Side-chain changes in a nanobody against a PilZ domain-containing protein

The target was a PilZ domain-containing protein from Planococcaceae, possibly a single domain of it: MFYKRLESFRYTFGTPPEITMKIKNASGDIIIYSLLLDISPKGAKVFTEKEIEMVDEFVRLKFILNHEIIIADAKIAWKNQYEEGWLYGVDFERNPIKEMLISNEIRELKEIEMH

The starting binder was a nanobody of 120 residues: QVQLVESGGGMVQPGGSLRLSCAASGFTFSIYSMSWVRRAPGKGPEWVSDIRGLSGSIWYADSVKGRFTISRDNAKNTLYLQMNSLKPEDTALYYCARIISGARIRADHWGQGTQVTVSS

Predicted structure:
């Protein structure tokens, strides 16, 4: 039952990777860097040193979990200040193929950590 | 601006102790994993120890395990390395490094280093 393995699968990084986010602000499209703190097939939590200034709520994330470059379109779901920086929760756009890819990459990371 | 400034190095006899400090600024220190890396004369960089930001988990190279203790004070944005039972082979320039992951774990910023010299 392949699709049952996608539910409730969240991975928290011990050493968060730096990832890129493409956003739209008043000056046009810009690229910012953030730390990927956790991820699931449905969304992620990221950290930035400066508050993201955006004209809309949409972001495109680019990252590598284990082997594959993943490009995910997402919507900002929430934000909270943390110390001098900011935490953002993002919800990925529904994409079953990408959800499966993320799930498989997470599974590989967990297997590496178990050994 | 990310800044890492190491201090506490010096000359010490074998069997002695030193405590290194690394003052961090320009980033949210508590989130980042941090590392000590050393470079002996004529040698390449050698990883010494890691401490994760969020979990606080710690790892040591076999060559220093039991003698060195890494720690951090997130309230003071400071990383420490307590070095005991020092040996001549510990002589090196010691760097504080901020680490991130990706395809591999790497240092993205480090300081100028602080010299540790262990000799009679």
């Amino acid at each position: 039952m392949f699709y049952k393995r996608l539910e409730s699968f969240r991975y928290t990084f011990g050493t968060p990777p730096e990832i890129t986010m493409k956003i739209k602000n008043a000056s046009g499209d810009i690229i910012i860097y953030s730390l990927l703190l956790d991820i699931s097939p449905k969304g992620a939590k990221v950290f930035t040193e400066k508050e993201i200034e955006m004209v809309d709520e949409f972001v495109r994330l680019k990252f590598i979990l284990n082997h594959e470059i993943i490009i995910a379109d997402a919507k900002i779901a929430w934000k909270n200040q943390y110390e001098e920086g900011w935490l953002y929760g993002v919800d990925f756009e529904r994409n079953p193929i990408k959800e499966m890819l993320i799930s498989n990459e997470i599974r590989e990371l967990k297997e590496i950590e178990m050994h | 601006q990310v800044q890492l400034v190491e201090s506490g190095g010096g000359m010490v006899q074998p069997g002695g102790s030193l405590r290194l400090s690394c003052a961090a600024s320009g980033f949210t220190f508590s989130i980042y994993s941090m590392s000590w890396v050393r470079r002996a004369p004529g040698k390449g960089p050698e990883w010494v120890s890691d401490i994760r930001g969020l979990s606080g988990s710690i790892w040591y190279a076999d060559s220093v395990k039991g003698r060195f203790t890494i720690s951090r004070d997130n309230a003071k944005n400071t990383l420490y390395l307590q070095m005991n039972s020092l040996k001549p082979e510990d002589t090196a320039l010691y760097y504080c490094a901020r680490i991130i992951s990706g395809a591999r774990i790497r240092a993205d910023h480090w300081g100028q280093g602080t010299q540790v010299t262990v000799s009679s």

The site took in the target's strand residues E18, L35, L37, F47, Y82 and G85, along with loop residues G14 to P17, E49, I64 to N66, E83, M114 and H115. Numbering runs sequentially along each chain and follows no antibody scheme. Every structure and every effect on binding described here was computed, not measured.

In the starting model, the binder's CDR1 laid T28, I31 and Y32 against a target patch formed by L35, F47 and Y82. Binder residues T28, S30 and S33 hydrogen-bonded to target E49, E83 and T15, respectively. R52 in CDR2 rested on target G14, and S101 in CDR3 met target T15. Each mutant was made from the current lead, meaning the best design so far, and compared with it.

As a variant of the starting design, R52Y in CDR2 was predicted to be about as effective a binder. Arginine had packed against target G14, and the tyrosine lay against both G14 and T15. The positive charge appeared dispensable, but the broader contact brought no clear benefit, so arginine stayed.

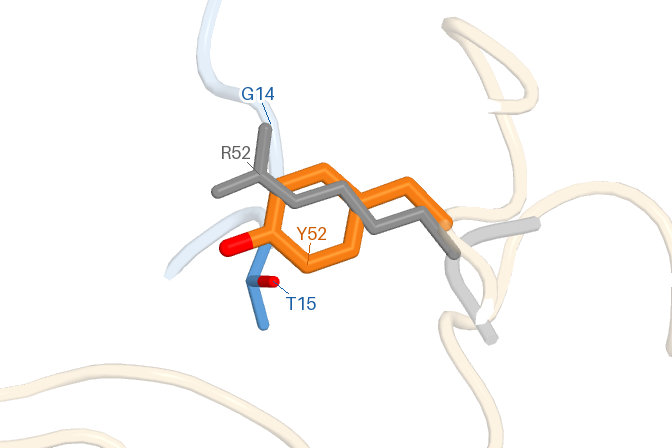
R52Y is shown with target G14 and T15, with the old side chain in gray, the new one in orange and the target's residues in blue. The close-ups each come from a single predicted structure, whose polar contacts are dashed; the text counts only contacts that most of the models share.

Once I100T was introduced in CDR3, the nanobody became a weaker binder in the model. Isoleucine had only brushed target T15, P16 and E18, and the threonine mutant could not be placed with confidence. The larger, nonpolar side chain may have helped shape the loop, and it was retained.

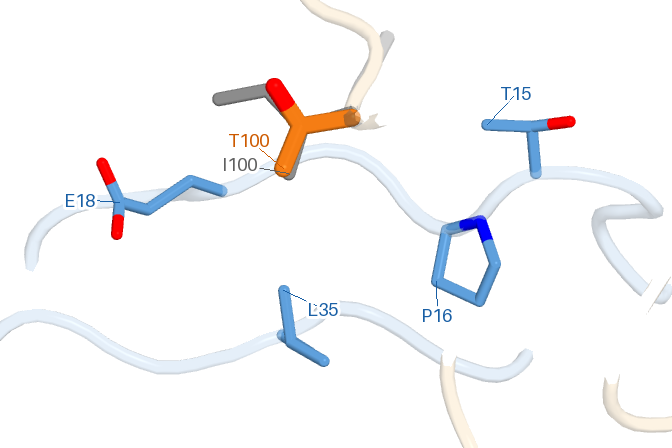
I100T is shown with target T15, P16, E18 and L35.

The R52L mutant's computed affinity was lower than that of the current lead. The arginine's contact with target G14 gave way to an uncertain binding arrangement. Since tyrosine had been tolerated, leucine's branched shape was a likelier cause than the loss of charge.

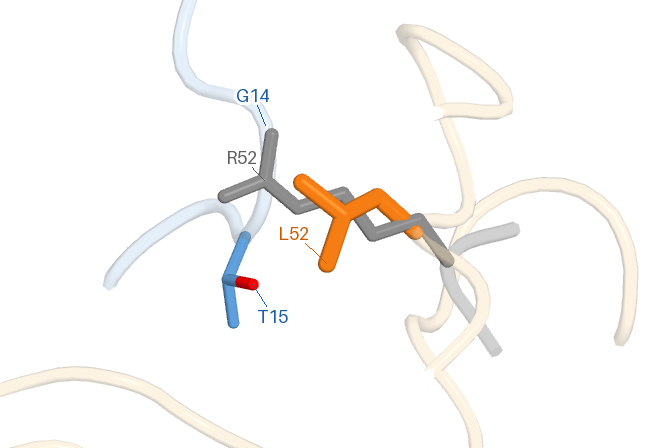
R52L is shown beside target G14 and T15.

The prediction for Y32E in CDR1 placed it below the current lead. The tyrosine had rested against target L35, whereas the glutamate mutant yielded no dependable pose. A carboxylate is costly to strip of water and would be a poor partner for a leucine, which probably explained the loss.

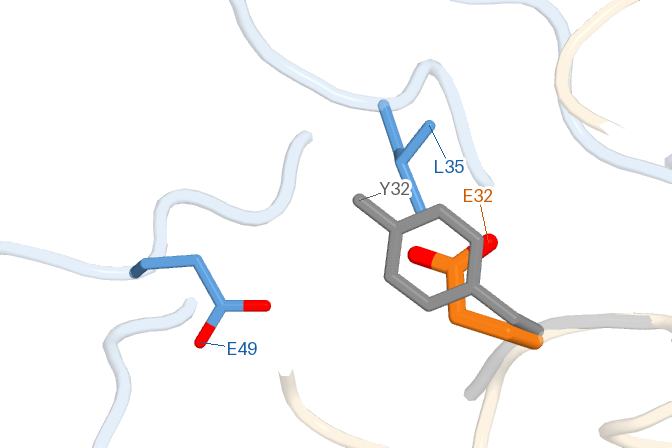
Y32E, laid onto the earlier design's pose, is shown with target L35 and E49.

The S30G mutant, set against the current lead, was a weaker predicted binder. This CDR1 serine had hydrogen-bonded to target E83, and with glycine the complex was poorly defined. Glycine has no hydroxyl to offer a carboxylate and also loosens the backbone, so either effect could have contributed.

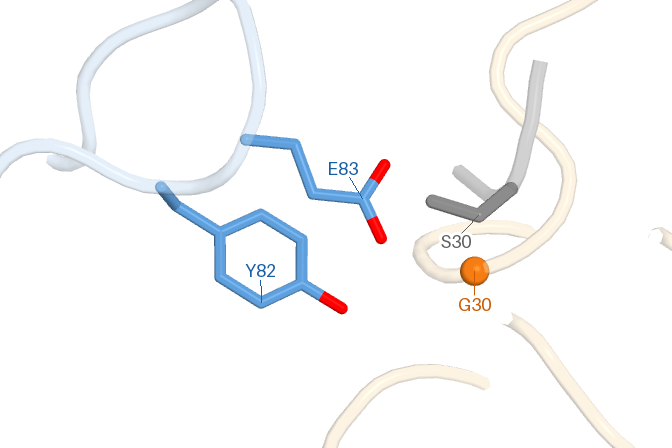
S30G is shown with target Y82 and E83.

In this binder, I99V reduced predicted binding. The CDR3 isoleucine had just grazed target T15, and the valine mutant had no reliable placement. So light a contact hardly explained the result, though a side chain shorter by one carbon may have supported the loop less well.

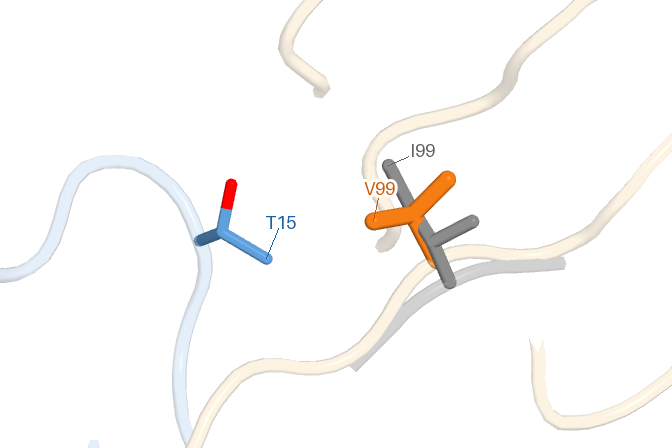
I99V is shown next to target T15.

As a variant of the current lead, Y32D was expected to bind more weakly. The ring that had covered target L35 was gone, and no trustworthy complex emerged. Both acidic replacements had now lost ground, suggesting that this patch preferred a broad, uncharged surface. The starting design remained the lead.

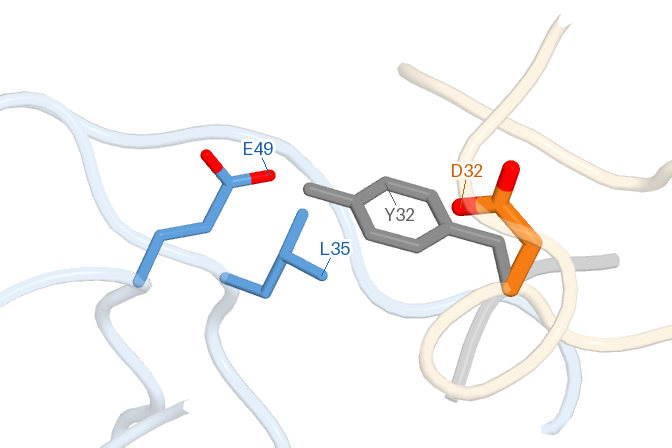
Y32D is shown with target L35 and E49.

Once S101G was introduced in CDR3, the nanobody became a far tighter predicted binder. Serine had packed against target T15 and hydrogen-bonded to its backbone. Glycine instead formed hydrogen bonds from its own backbone to the backbone of target T15 and P16. Having no side chain, it probably let the two main chains approach closely, or allowed a bend that other residues resist. This mutant became the current lead.

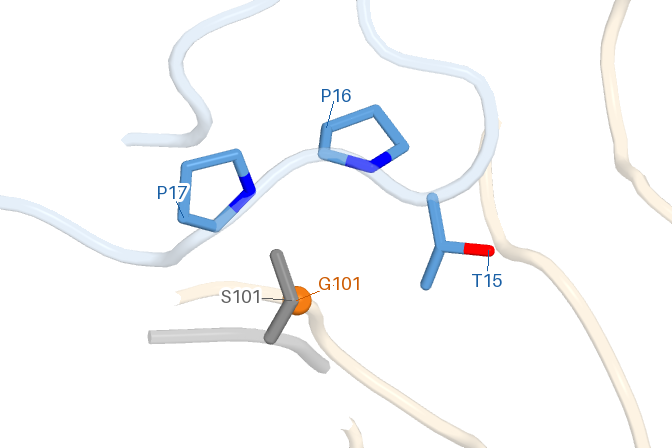
S101G is shown with target T15, P16 and P17.

The G101L mutant's modelled affinity was far lower than the current lead's. Glycine had paired with the backbone of target T15 and P16, but leucine left no convincing pose. This fitted the idea that a side chain here obstructed the approach of the main chains, and glycine was kept.

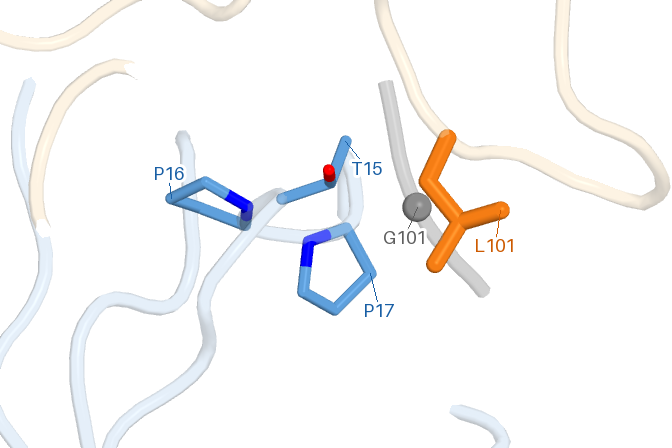
G101L is shown with target T15, P16 and P17.

The calculation ranked S33L in CDR1 below the current lead. In the lead, serine hydrogen-bonded to the backbone of target G14, and both bonded to and packed against T15. Leucine preserved only the packing. Binder I105 also came to rest on T15, but the added nonpolar contact apparently did not repay the lost hydrogen bonds.

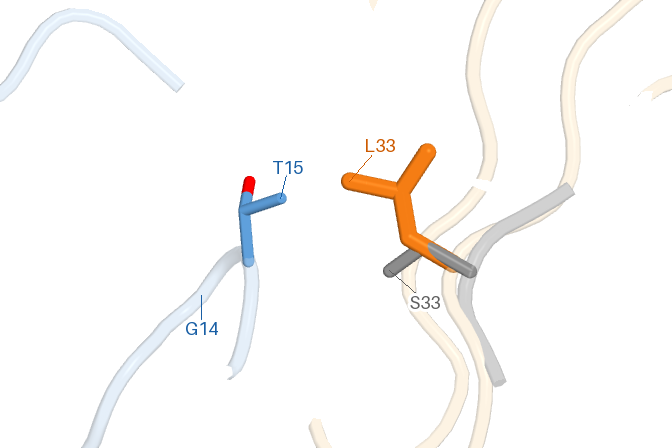
S33L is shown beside target G14 and T15.

The R52M mutant, set against the current lead, was a roughly equivalent binder in the prediction. Methionine kept the arginine's contact with target G14 and also reached target H115. As with tyrosine, touching more of the target did not in itself improve the design, and the change was not carried forward.

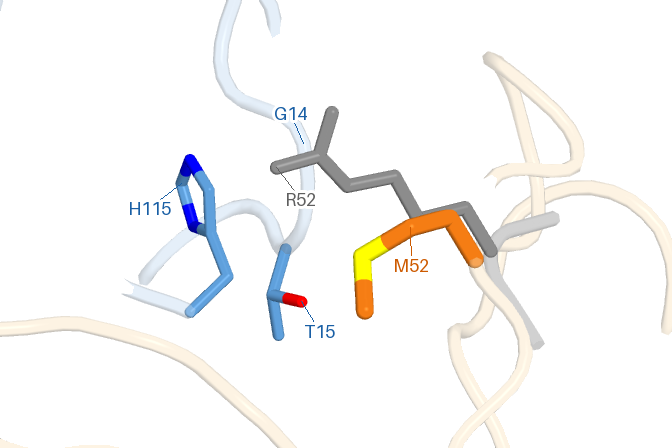
R52M is shown with target G14, T15 and H115.

Together, L54M in CDR2 and G102D in CDR3 sharply reduced predicted binding. L54 had made no lasting contact with the target, while G102 had lightly touched target P17 and L65. The double mutant could not be positioned reliably. Aspartate may have crowded the interface or restricted the loop, but the effects of the two changes could not be separated, and neither was kept.

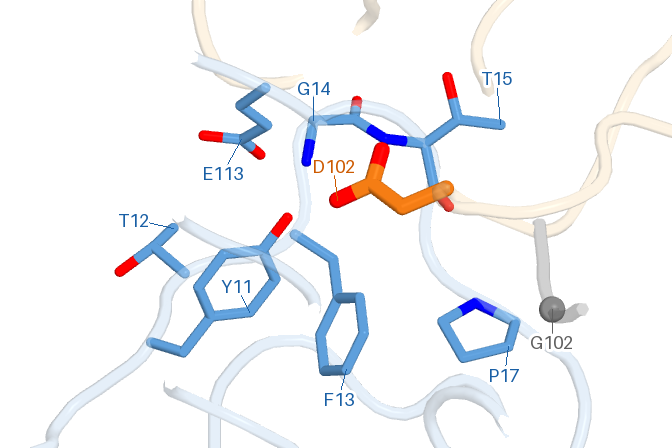
G102D, laid onto the earlier design's pose, is shown with target residues including G14, T15, P17 and E113.

As a variant of the current lead, F27K in CDR1 was predicted to be a much weaker binder. Phenylalanine had made only glancing contact with target E49, and the lysine mutant had no well-defined pose, despite the prospect of pairing opposite charges. An aromatic residue here often tucks into the nanobody and supports CDR1, so the damage may have been indirect.

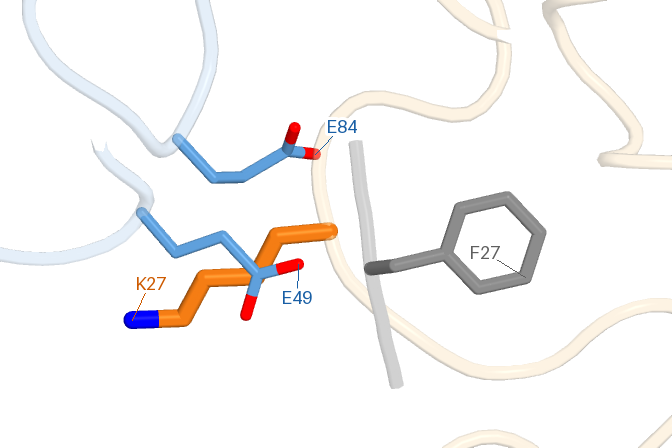
F27K is shown with target E49 and E84.

With R52H introduced, the nanobody became a tighter binder in the model. Histidine packed against target G14 just as arginine had, so the contacts did not explain the gain. A compact polar ring may have fitted the space better than arginine, tyrosine, methionine or leucine. The change joined S101G in the current lead.

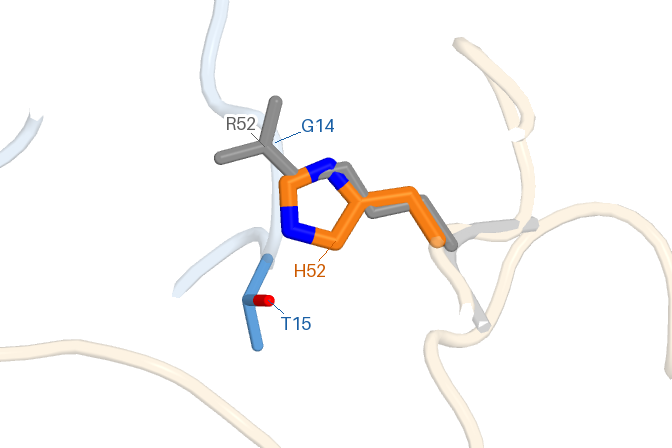
R52H is shown beside target G14 and T15.

The computed affinity of the mutant carrying I31W and I99N was far below the current lead's. Binder I31 had nestled against target F47 and Y82, and I99 in this lead packed against target T15. After the changes, the binding arrangement was uncertain. Tryptophan may have been too bulky for the aromatic patch, or asparagine too polar for its surroundings, but neither was tested alone. Both were dropped.

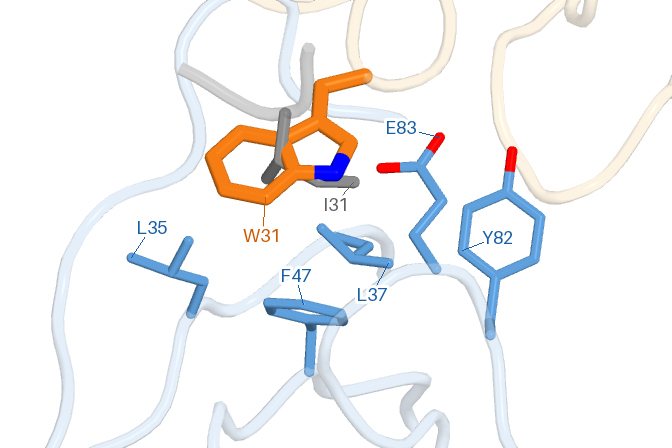
I31W is shown with target L35, L37, F47, Y82 and E83.

The prediction for I99L placed it above the current lead. Leucine touched target T15 more lightly than isoleucine had, while binder I105 moved into contact with T15 and binder G101 lost its backbone hydrogen bond to that residue. The benefit therefore seemed to come from a resettling of CDR3 more than from the leucine's own contact. I99L was carried forward.

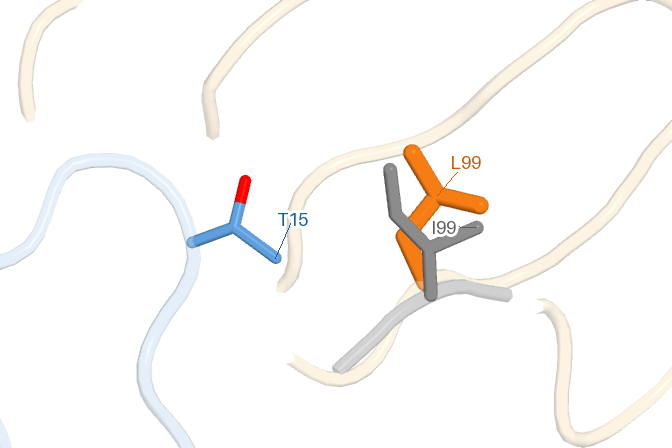
I99L is shown next to target T15.

The mutant with A103P and I105L in CDR3, set against the current lead, was a stronger predicted binder. Alanine had lacked a steady partner, whereas proline packed against target I64 and N66. Leucine maintained the isoleucine's contact with target T15. Elsewhere, target H115 gained packing from the binder's framework W47, a hydrogen bond from binder D50, and a hydrogen bond to its backbone from binder H52. Proline may have stiffened the loop while adding contact surface, but the credit belonged to the pair, and both entered the current lead.

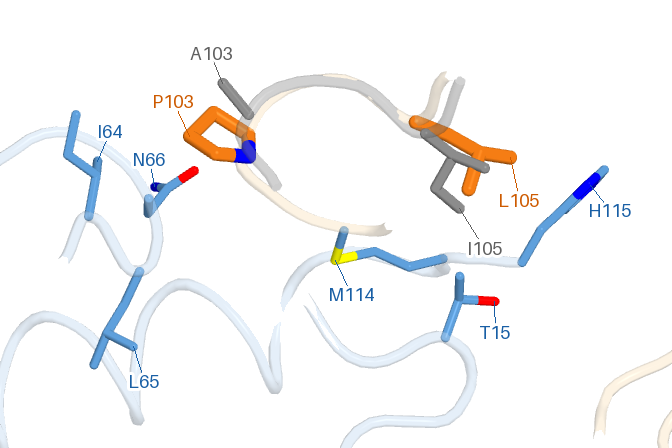
A103P and I105L are shown with target T15, I64, L65, N66, M114 and H115.

In this binder, S33G greatly reduced computed binding. The serine's hydrogen bonds to target G14 and T15 disappeared, leaving glycine in faint contact with T15. New packing between binder I100 and target E18 did not compensate. Both a larger and a smaller residue had now fared worse at position 33, which pointed to the hydroxyl as the useful feature.

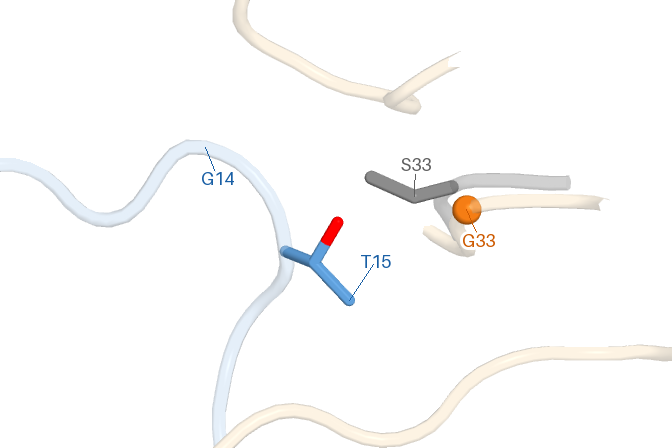
S33G is shown beside target G14 and T15.

As a variant of the current lead, L99E was expected to be a far weaker binder. Glutamate, like leucine, only skimmed target T15, but binder W47 lost its packing against target H115, and binder D50 and H52 lost their hydrogen bonds to it. A charge in a position suited to a nonpolar residue probably disturbed how the nanobody sat on the target. Leucine was retained.

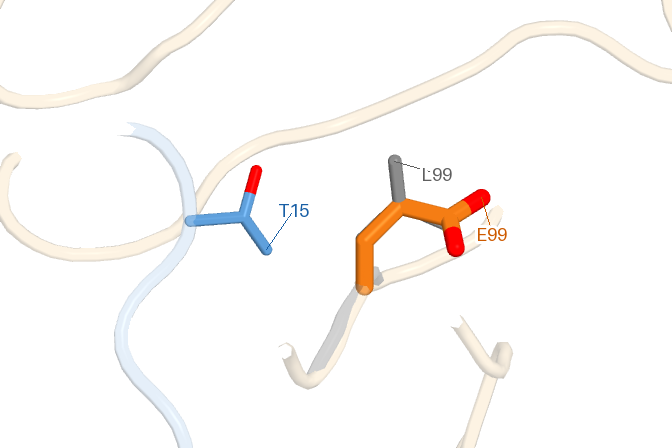
L99E is shown next to target T15.

The best design overall carried R52H, I99L, S101G, A103P and I105L: QVQLVESGGGMVQPGGSLRLSCAASGFTFSIYSMSWVRRAPGKGPEWVSDIHGLSGSIWYADSVKGRFTISRDNAKNTLYLQMNSLKPEDTALYYCARLIGGPRLRADHWGQGTQVTVSS

It was predicted to bind far better than the starting design, and its interface was modelled with confidence.

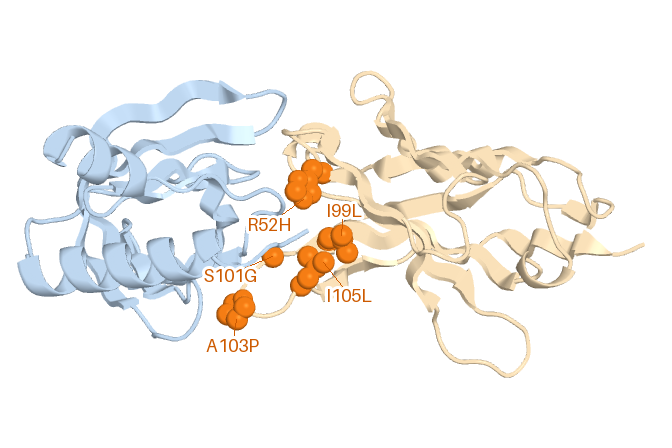
The whole final complex is shown with the target in pale blue, the binder in pale orange and the side chains that differ from the start as orange spheres.

Taken together, the predictions favored a binder that fitted closely around the target loop from G14 to P17. Binder position 33 called for serine, whose small polar side chain could hydrogen-bond to G14 and T15. Position 101 called for glycine, which paired its backbone with that of target P16 and gave the only large gain from a single change. Nonpolar CDR3 residues completed the fit, with I100 on target P17, L105 on target T15 and P103 on target I64 and N66, although P103 and L105 were only assessed together. At binder position 99, leucine did best despite little direct contact.

On the target's patch of L35, L37, F47 and Y82, the favored design kept the binder's nonpolar I31 and aromatic Y32, with the hydroxyl-bearing T28 and S30 bonding to target E49 and E83 alongside. Near target G14 and H115, histidine was the preferred residue at binder position 52, and binder W47, D50 and W59 also engaged H115. Those three, like T28, were never varied, so their roles rested on the modelled contacts alone.

The predictions disfavored acidic residues at binder positions 32 and 99, lysine at 27, leucine at 52, valine at 99, threonine at 100, loss of the hydroxyl at 30 or 33, and either side chain tried at 101. They also went against L54M with G102D, and I31W with I99N, as pairs. In general they favored small residues where the binder met the target's backbone, and nonpolar residues in the loops around them, even where those residues scarcely reached the target.